Side-chain replacements in a minibinder against N-acetylglucosamine kinase

Target, N-acetylglucosamine kinase from Enterobacterales: MSTYRIGIDGGGTHCRGRLVDSQGNLLAECRGGTGNVYSHFESALAEVETVIIELFTLANIPLSRYEESALVAGLAGANVPSVLQRLAQWHIPGLRHKILSDVETACIGAHQGRPGTIFICGTGSQGANWDGHRFQLMGGWGFMLSDLASGAVLGHKALRLALLAHEKILTESPCTHHIMSTFQHNAERMLLWTQHAQPKDWAQYAKCIFDYALQNDPHALDLVKSCAAEAERMLNALMQDSQHDIALFGGMAKPLTPWLSTNLRQKLVEPKGDALDGAIHLAKQL

Starting binder: MSEEERAELAMELLRLIMRVIERMIERAEERREELSPEARKRLEEVKKRYSELYKEMKKSGSYRPYVDELTALFRELRDILKEAER

Here is the predicted structure of the unmutated complex.
């Protein structure tokens, strides 16, 4: 039986760590650098190692007690097959550990280990379903290939419409006019902007698109309805025939909810915890 | 767990903290220009003590008696690196 449980969430910009005792009492928390093992494999693993040592240091627990611990780490990219092969060669001291992707630990945390679905829709998008035995993962392949129902894809589509309206290929609306005004109504300024734009830069337009949709702007309505249809498609694929609860995460979650079908809205629940809670929950089972 | 398995785990843990310390020293050296003169002096003292500990552990063939001092070096490096972040 493990005296200590360590949870790691490496899904955000900063890796987060938590150490609890056998009764679930919080002993320490800390943050490190990136936990993304796809883009920054070696530095992400180094941050996880540093976080583990820091947790025992902050808790004033002798490091020798690490051998009495169970560890679960949810790391961005850990579901990619090539990364899994590299992770299998990573030697982490401790008899009991498991490494999962961040979306898997988030799914466990959101539903407290019960069967359920999550869909993360922020700058990008990704989903997971947990049926009690296996995860099904969908999305998360990046802005260029994936990210259905994300702020970045929504913004990208919106800017393309705004340029079409500027060129009089489409009828202008207040939404498309507003978007072009942020480029001083100049197509070349828009072009130059796109050359260095990151997904987060595209996603900044999501809020105004939802605002204009609420004002019945015809282009904004089309964009938001298309976005909701993408979310619906992802959720239906993740859930298949299940009737489990759904938790939405990310900045798109609340704005998108009114546009989803009644069937899906009826299954929405507030997340009961986050990825770090999920990692700790799984560590209790090791 | 057998005593042999426990001893192996303890050695692996010590190698882990040493790896972490070595990376922290390297990181602090990369950011040396951002450190105060006092922090640079502390970094040199940490580097010297770590080198001495490394040699002592190699000679003895045992790592367990040095856990407290390795943990102290980790704490010092953490503090040094935090000053560089300001």
């Amino acid at each position: 039986m493990s005296t200590y449980r360590i949870g790691i969430d490496g899904g955000g910009t900063h890796c987060r760590g938590r150490l609890v005792d056998s009764q679930g009492n919080l002993l320490a928390e800390c943050r490190g650098g990136t936990g993304n093992v796809y883009s920054h494999f070696e530095s992400a693993l180094a941050e996880v190692e540093t976080v583990i040592i820091e947790l025992f240091t902050l808790a004033n627990i002798p490091l020798s007690r690490y051998e009495e611990s169970a560890l679960v780490a949810g790391l961005a990219g850990a579901n990619v097959p090539s990364v899994l092969q590299r992770l299998a060669q990573w030697h982490i001291p401790g008899l009991r550990h498991k490494i999962l992707s961040d979306v898997e630990t988030a799914c466990i945390g959101a539903h407290q280990g019960r069967p359920g679905t999550i869909f993360i829709c922020g700058t990008g998008s990704q989903g997971a379903n947990w049926d009690g035995h296996r995860f099904q993962l969908m999305g998360g392949w990046g802005f260029m290939l994936s990210d259905l129902a994300s702020g970045a894809v929504l913004g990208h589509k919106a800017l393309r419409l705004a340029l079409l309206a500027h060129e009089k290929i489409l009828t202008e609306s207040p939404c498309t006019h507003h978007i072009m005004s942020t480029f001083q109504h100049n197509a070349e300024r828009m072009l130059l902007w796109t050359q260095h734009a990151q997904p987060k830069d595209w996603a900044q337009y999501a809020k105004c698109i939802f605002d204009y949709a609420l004002q019945n702007d015809p282009h904004a309505l089309d964009l938001v309805k298309s976005c909701a249809a993408e979310a619906e498609r992802m959720l239906n694929a993740l859930m298949q025939d299940s009737q489990h609860d759904i938790a939405l995460f990310g900045g798109m979650a609340k704005p998108l909810t009114p546009w989803l079908s009644t069937n899906l809205r009826q299954k929405l629940v507030e997340p009961k915890g986050d990825a770090l809670d999920g990692a700790i929950h799984l560590a209790k089972q090791l | 767990m057998s005593e042999e398995e426990r001893a192996e785990l303890a050695m692996e843990l010590l190698r882990l903290i040493m790896r972490v310390i070595e990376r922290m020293i390297e990181r602090a050296e990369e950011r040396r220009e951002e450190l105060s003169p006092e922090a640079r002096k502390r970094l040199e003292e940490v580097k010297k003590r770590y080198s001495e500990l490394y040699k002592e552990m190699k000679k003895s063939g045992s790592y367990r008696p040095y856990v407290d001092e390795l943990t102290a070096l980790f704490r010092e490096l953490r503090d040094i690196l935090k000053e560089a972040e300001r």

All structures and binding outcomes here are computed, not measured.

Variant 1. Were the binder to take on R23->Q + R78->A, the predicted result would be weaker binding. Binder R23, in helix 2, and R78, in helix 4, form salt bridges with target E49 and E54 respectively. The neutral replacements give up both, and either loss could be responsible. The start remains the running best.

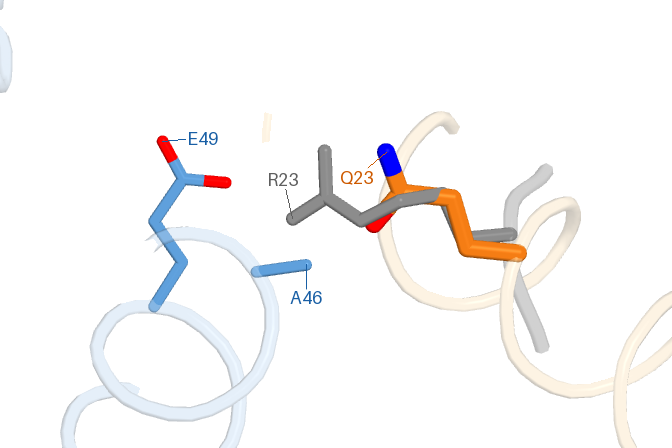
R23->Q near target A46 and E49, with the old side chain gray, the new one orange and target residues blue. The close-ups each come from a single predicted structure, whose polar contacts are dashed; the text goes by what most predictions agree on, which may be fewer bonds.

Variant 2. The L9->A + R27->K variant is predicted to bind about equally, and is not kept. In helix 1, binder L9 rests against target E67, P93 and G94, whereas alanine only grazes E67 and G94. In helix 2, lysine preserves the charge and the salt bridge to target E47.

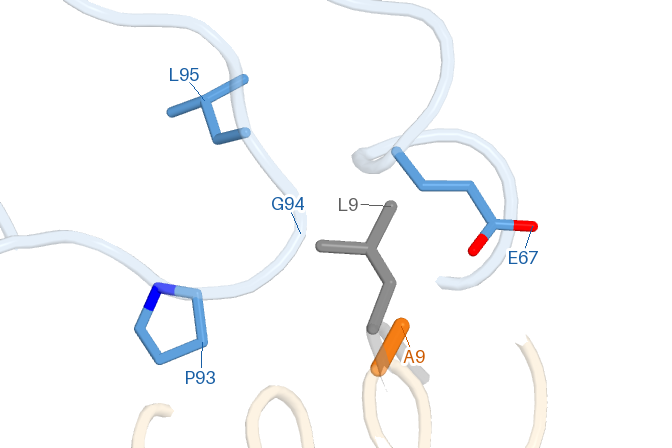
L9->A beside target E67, P93, G94 and L95.

Variant 3. If we introduce M1->R, we expect steady binding. Binder M1, in the terminal loop, touches target L95, while arginine finds no lasting partner. That contact appears dispensable, and the running best stands.

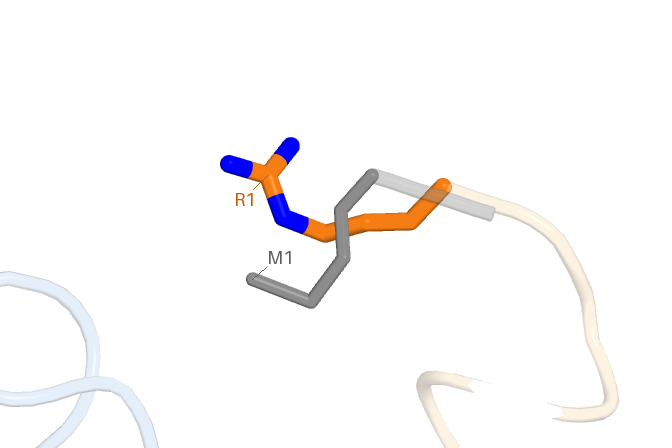
M1->R, with the old binder laid onto the new pose and no target residue near enough to draw.

Variant 4. With R23->M, the result would be a loss in predicted binding. Methionine still lies against target A46 but cannot pair with the charge of E49, suggesting that nonpolar contact alone is insufficient here. The binder keeps R23.

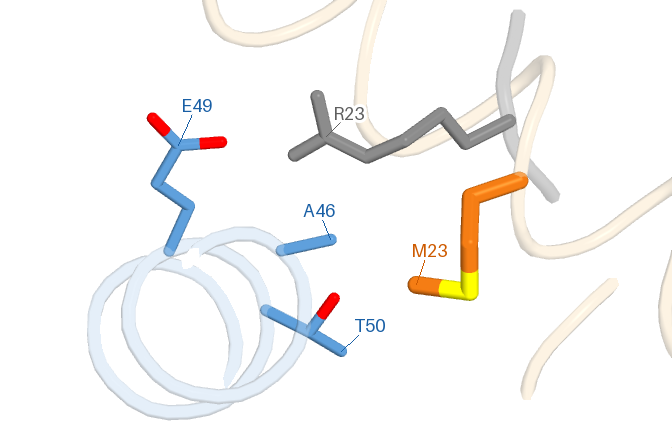
R23->M beside target A46, E49 and T50.

Variant 5. The R75->Y variant binds worse in the prediction, and is dropped. Both side chains reach from helix 4 to target T57, so the local contacts do not explain the decline.

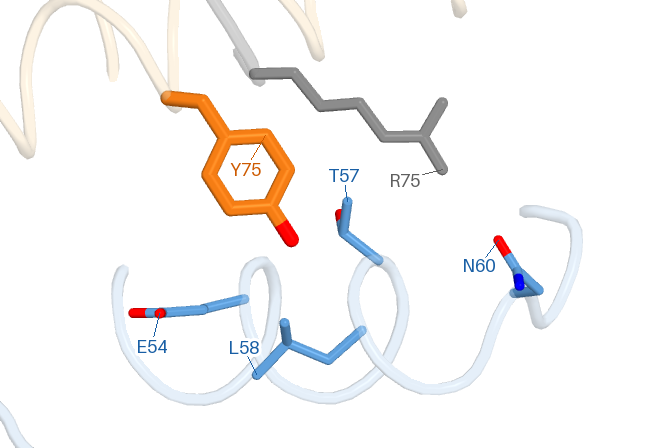
R75->Y beside target E54, T57, L58 and N60.

Variant 6. If we introduce F74->H, we see looser modelled binding. Binder F74, in helix 4, covers target T50, I53, E54 and T57. Histidine gains a hydrogen bond to T57 but loses T50. The larger, more hydrophobic ring probably suits this helical surface better, and it stays.

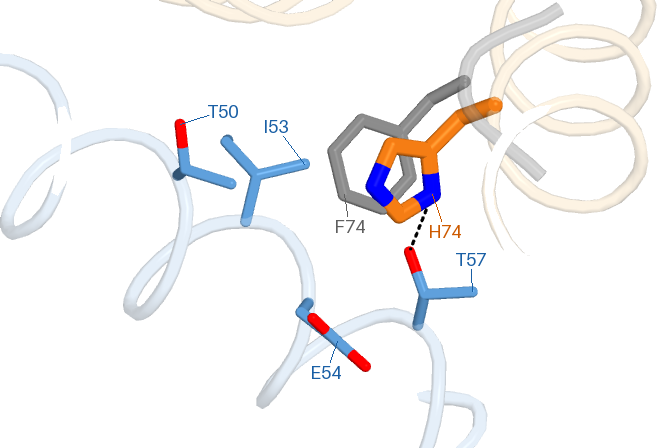
F74->H beside target T50, I53, E54 and T57.

Variant 7. Were the binder to take on R23->Y, predicted binding would improve. The salt bridge from this position to target E49 goes, but tyrosine extends the packing from A46 to S43 and E47, and hydrogen-bonds to E47. A broad ring with a polar tip plausibly supplies what methionine cannot. This becomes the running best.

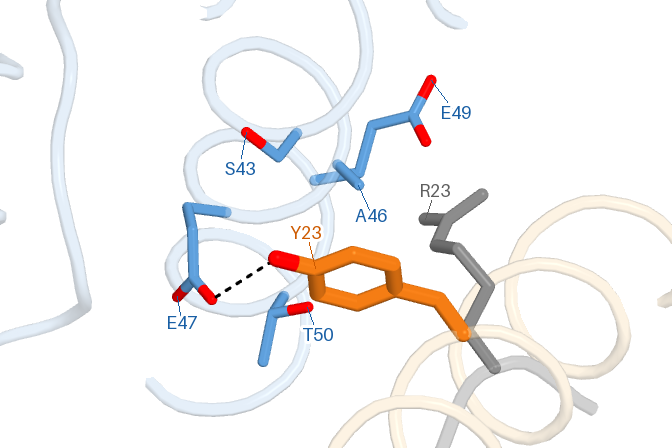
R23->Y beside target S43, A46, E47 and E49.

Variant 8. The K82->A variant is expected to bind about as well as the running best. In that model, binder K82 in helix 4 forms a salt bridge with target E54, while alanine makes no stable contact. The bridge seems to add little, and the replacement is not carried forward.

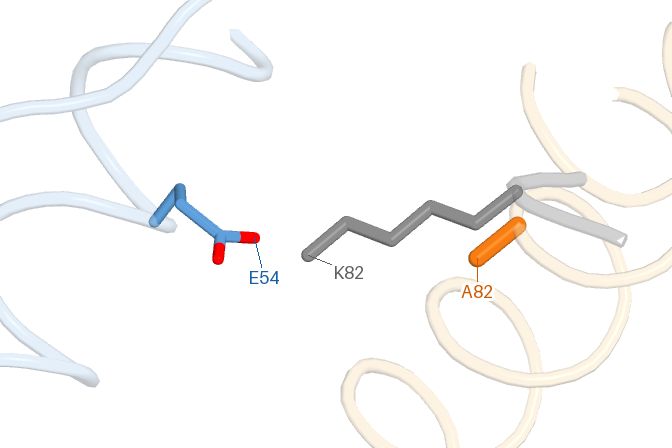
K82->A near target E54.

Variant 9. If we introduce L16->F, computed binding holds steady. Binder L16, in helix 2, meets target E49 and I53, and phenylalanine also reaches Y66 and I92. The site apparently accepts extra hydrophobic bulk without rewarding it, so leucine stays.

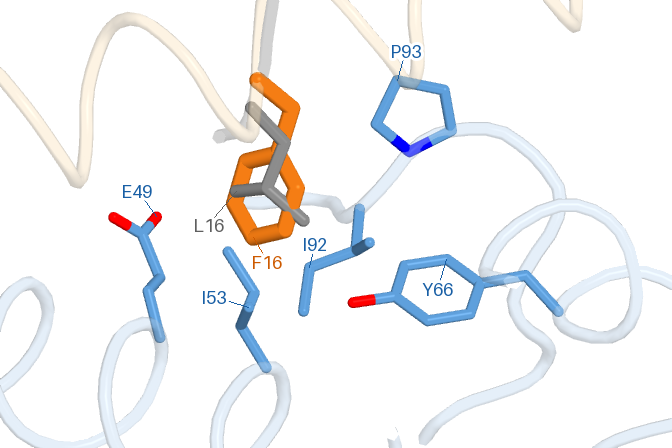
L16->F among target E49, I53, Y66 and I92.

Variant 10. With Y23->T, the result would be a large loss of predicted binding. Threonine surrenders the packing against target S43, A46 and E47, along with the hydrogen bond. It too has a hydroxyl, but is probably too short to deliver it. The binder retains Y23.

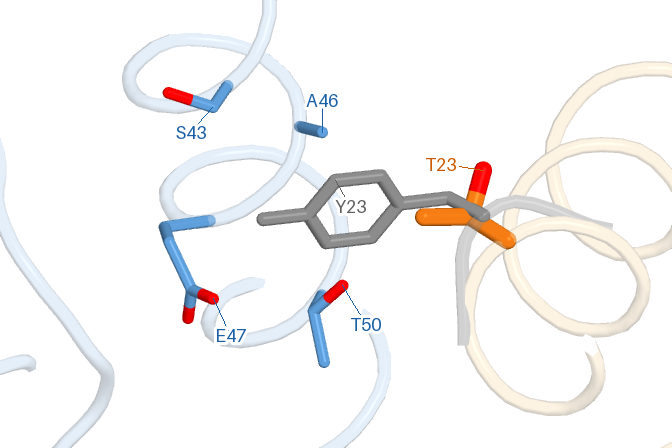
Y23->T near target S43, A46, E47 and T50.

Variant 11. The L16->R variant is predicted to bind far worse, and is dropped. Arginine trades leucine's packing against target E49 and I53 for a salt bridge to E49, a hydrogen bond to the H91 backbone and contact with I92. Meanwhile binder R19 loses its own bridge to target E49, and binder I17 loses target I53. The new charge may compete with an existing one while leaving a hydrophobic patch poorly covered.

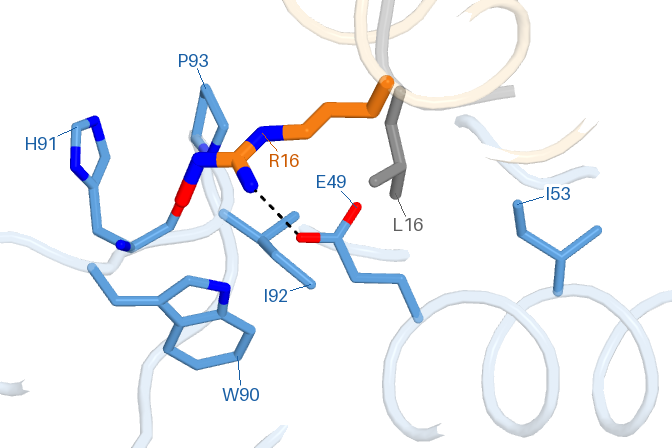
L16->R among target E49, I53, H91 and I92.

Variant 12. If we introduce E12->P, we see tighter predicted binding. In the running best, binder E12, early in helix 2, touches only target P93. Proline adds packing against target E67 and G94, and its backbone hydrogen-bonds to target Y66. Binder L13 also gains target L63 and S64, and binder R15 gains target P93. Proline is often tolerated near a helix start, and its rigid ring may seat this segment more closely. This is the new running best.

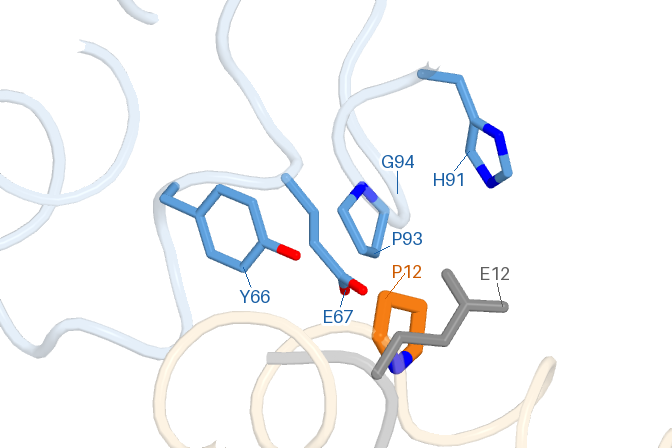
E12->P beside target Y66, E67, P93 and G94.

Variant 13. Were the binder to take on L16->Y + R27->I, predicted binding would fall sharply. Tyrosine hydrogen-bonds to the target E49 backbone and exchanges contact with Y66 for I92, while isoleucine forfeits the salt bridge to target E47. Binder P12 also loses its hold on target Y66, E67 and G94. The effects of the two replacements cannot be separated, and neither is kept.

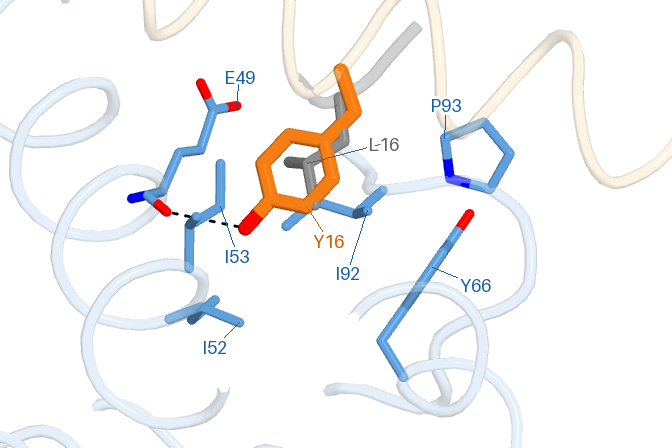
L16->Y among target E49, I53, Y66 and I92.

Variant 14. The L13->V + R27->K variant binds better in the prediction, and becomes the running best. Valine, in helix 2, meets target L63, S64 and Y66 just as leucine does, and lysine maintains the bridge to target E47. The unchanged partners leave the gain unexplained, and the credit belongs to the pair.

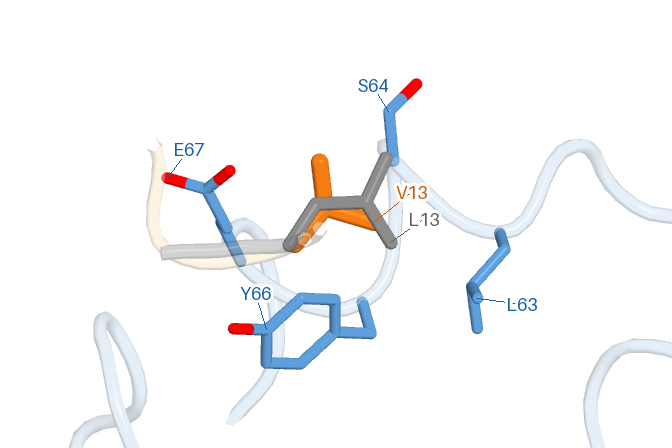
L13->V beside target L63, S64, Y66 and E67.

Variant 15. If we introduce V13->L + L16->Q, we expect much looser binding. The restored leucine lacks valine's contact with target S64. Glutamine hydrogen-bonds to target Y66 but no longer rests against E49, and binder P12 again loses target Y66, E67 and G94. A polar group at binder position 16 may unsettle this region, although the reversion could contribute. The running best stands.

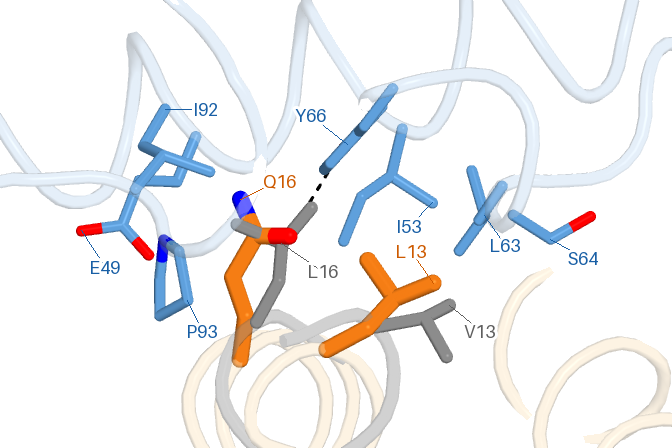
V13->L + L16->Q among target E49, I53, L63, S64 and Y66.

The overall best is variant 14, carrying E12->P + L13->V + R23->Y + R27->K. It has a confidently modelled interface and is predicted to bind far better than the start.

Final binder: MSEEERAELAMPVLRLIMRVIEYMIEKAEERREELSPEARKRLEEVKKRYSELYKEMKKSGSYRPYVDELTALFRELRDILKEAER

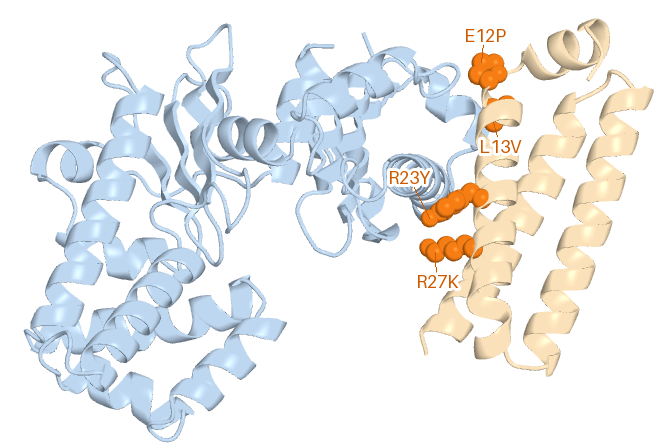
The final complex, with the target pale blue, the binder pale orange and side chains that differ from the start as orange spheres.

The predictions favor a binder whose helices 2 and 4 present a hydrophobic center edged with positive charge. Binder V13, L16, I17, V20 and F74 cover the surface around target I53, L63 and Y66, while binder R19, K27 and R78 pair with target E49, E47 and E54 respectively. At binder position 23 they favor tyrosine, with the reach to pack and hydrogen-bond to target E47, and at position 12 proline, fitted against target Y66, E67, P93 and G94. They disfavor polar or charged side chains at binder position 16, even ones that form new hydrogen bonds, as well as short or purely nonpolar side chains at 23, histidine at 74 and tyrosine at 75.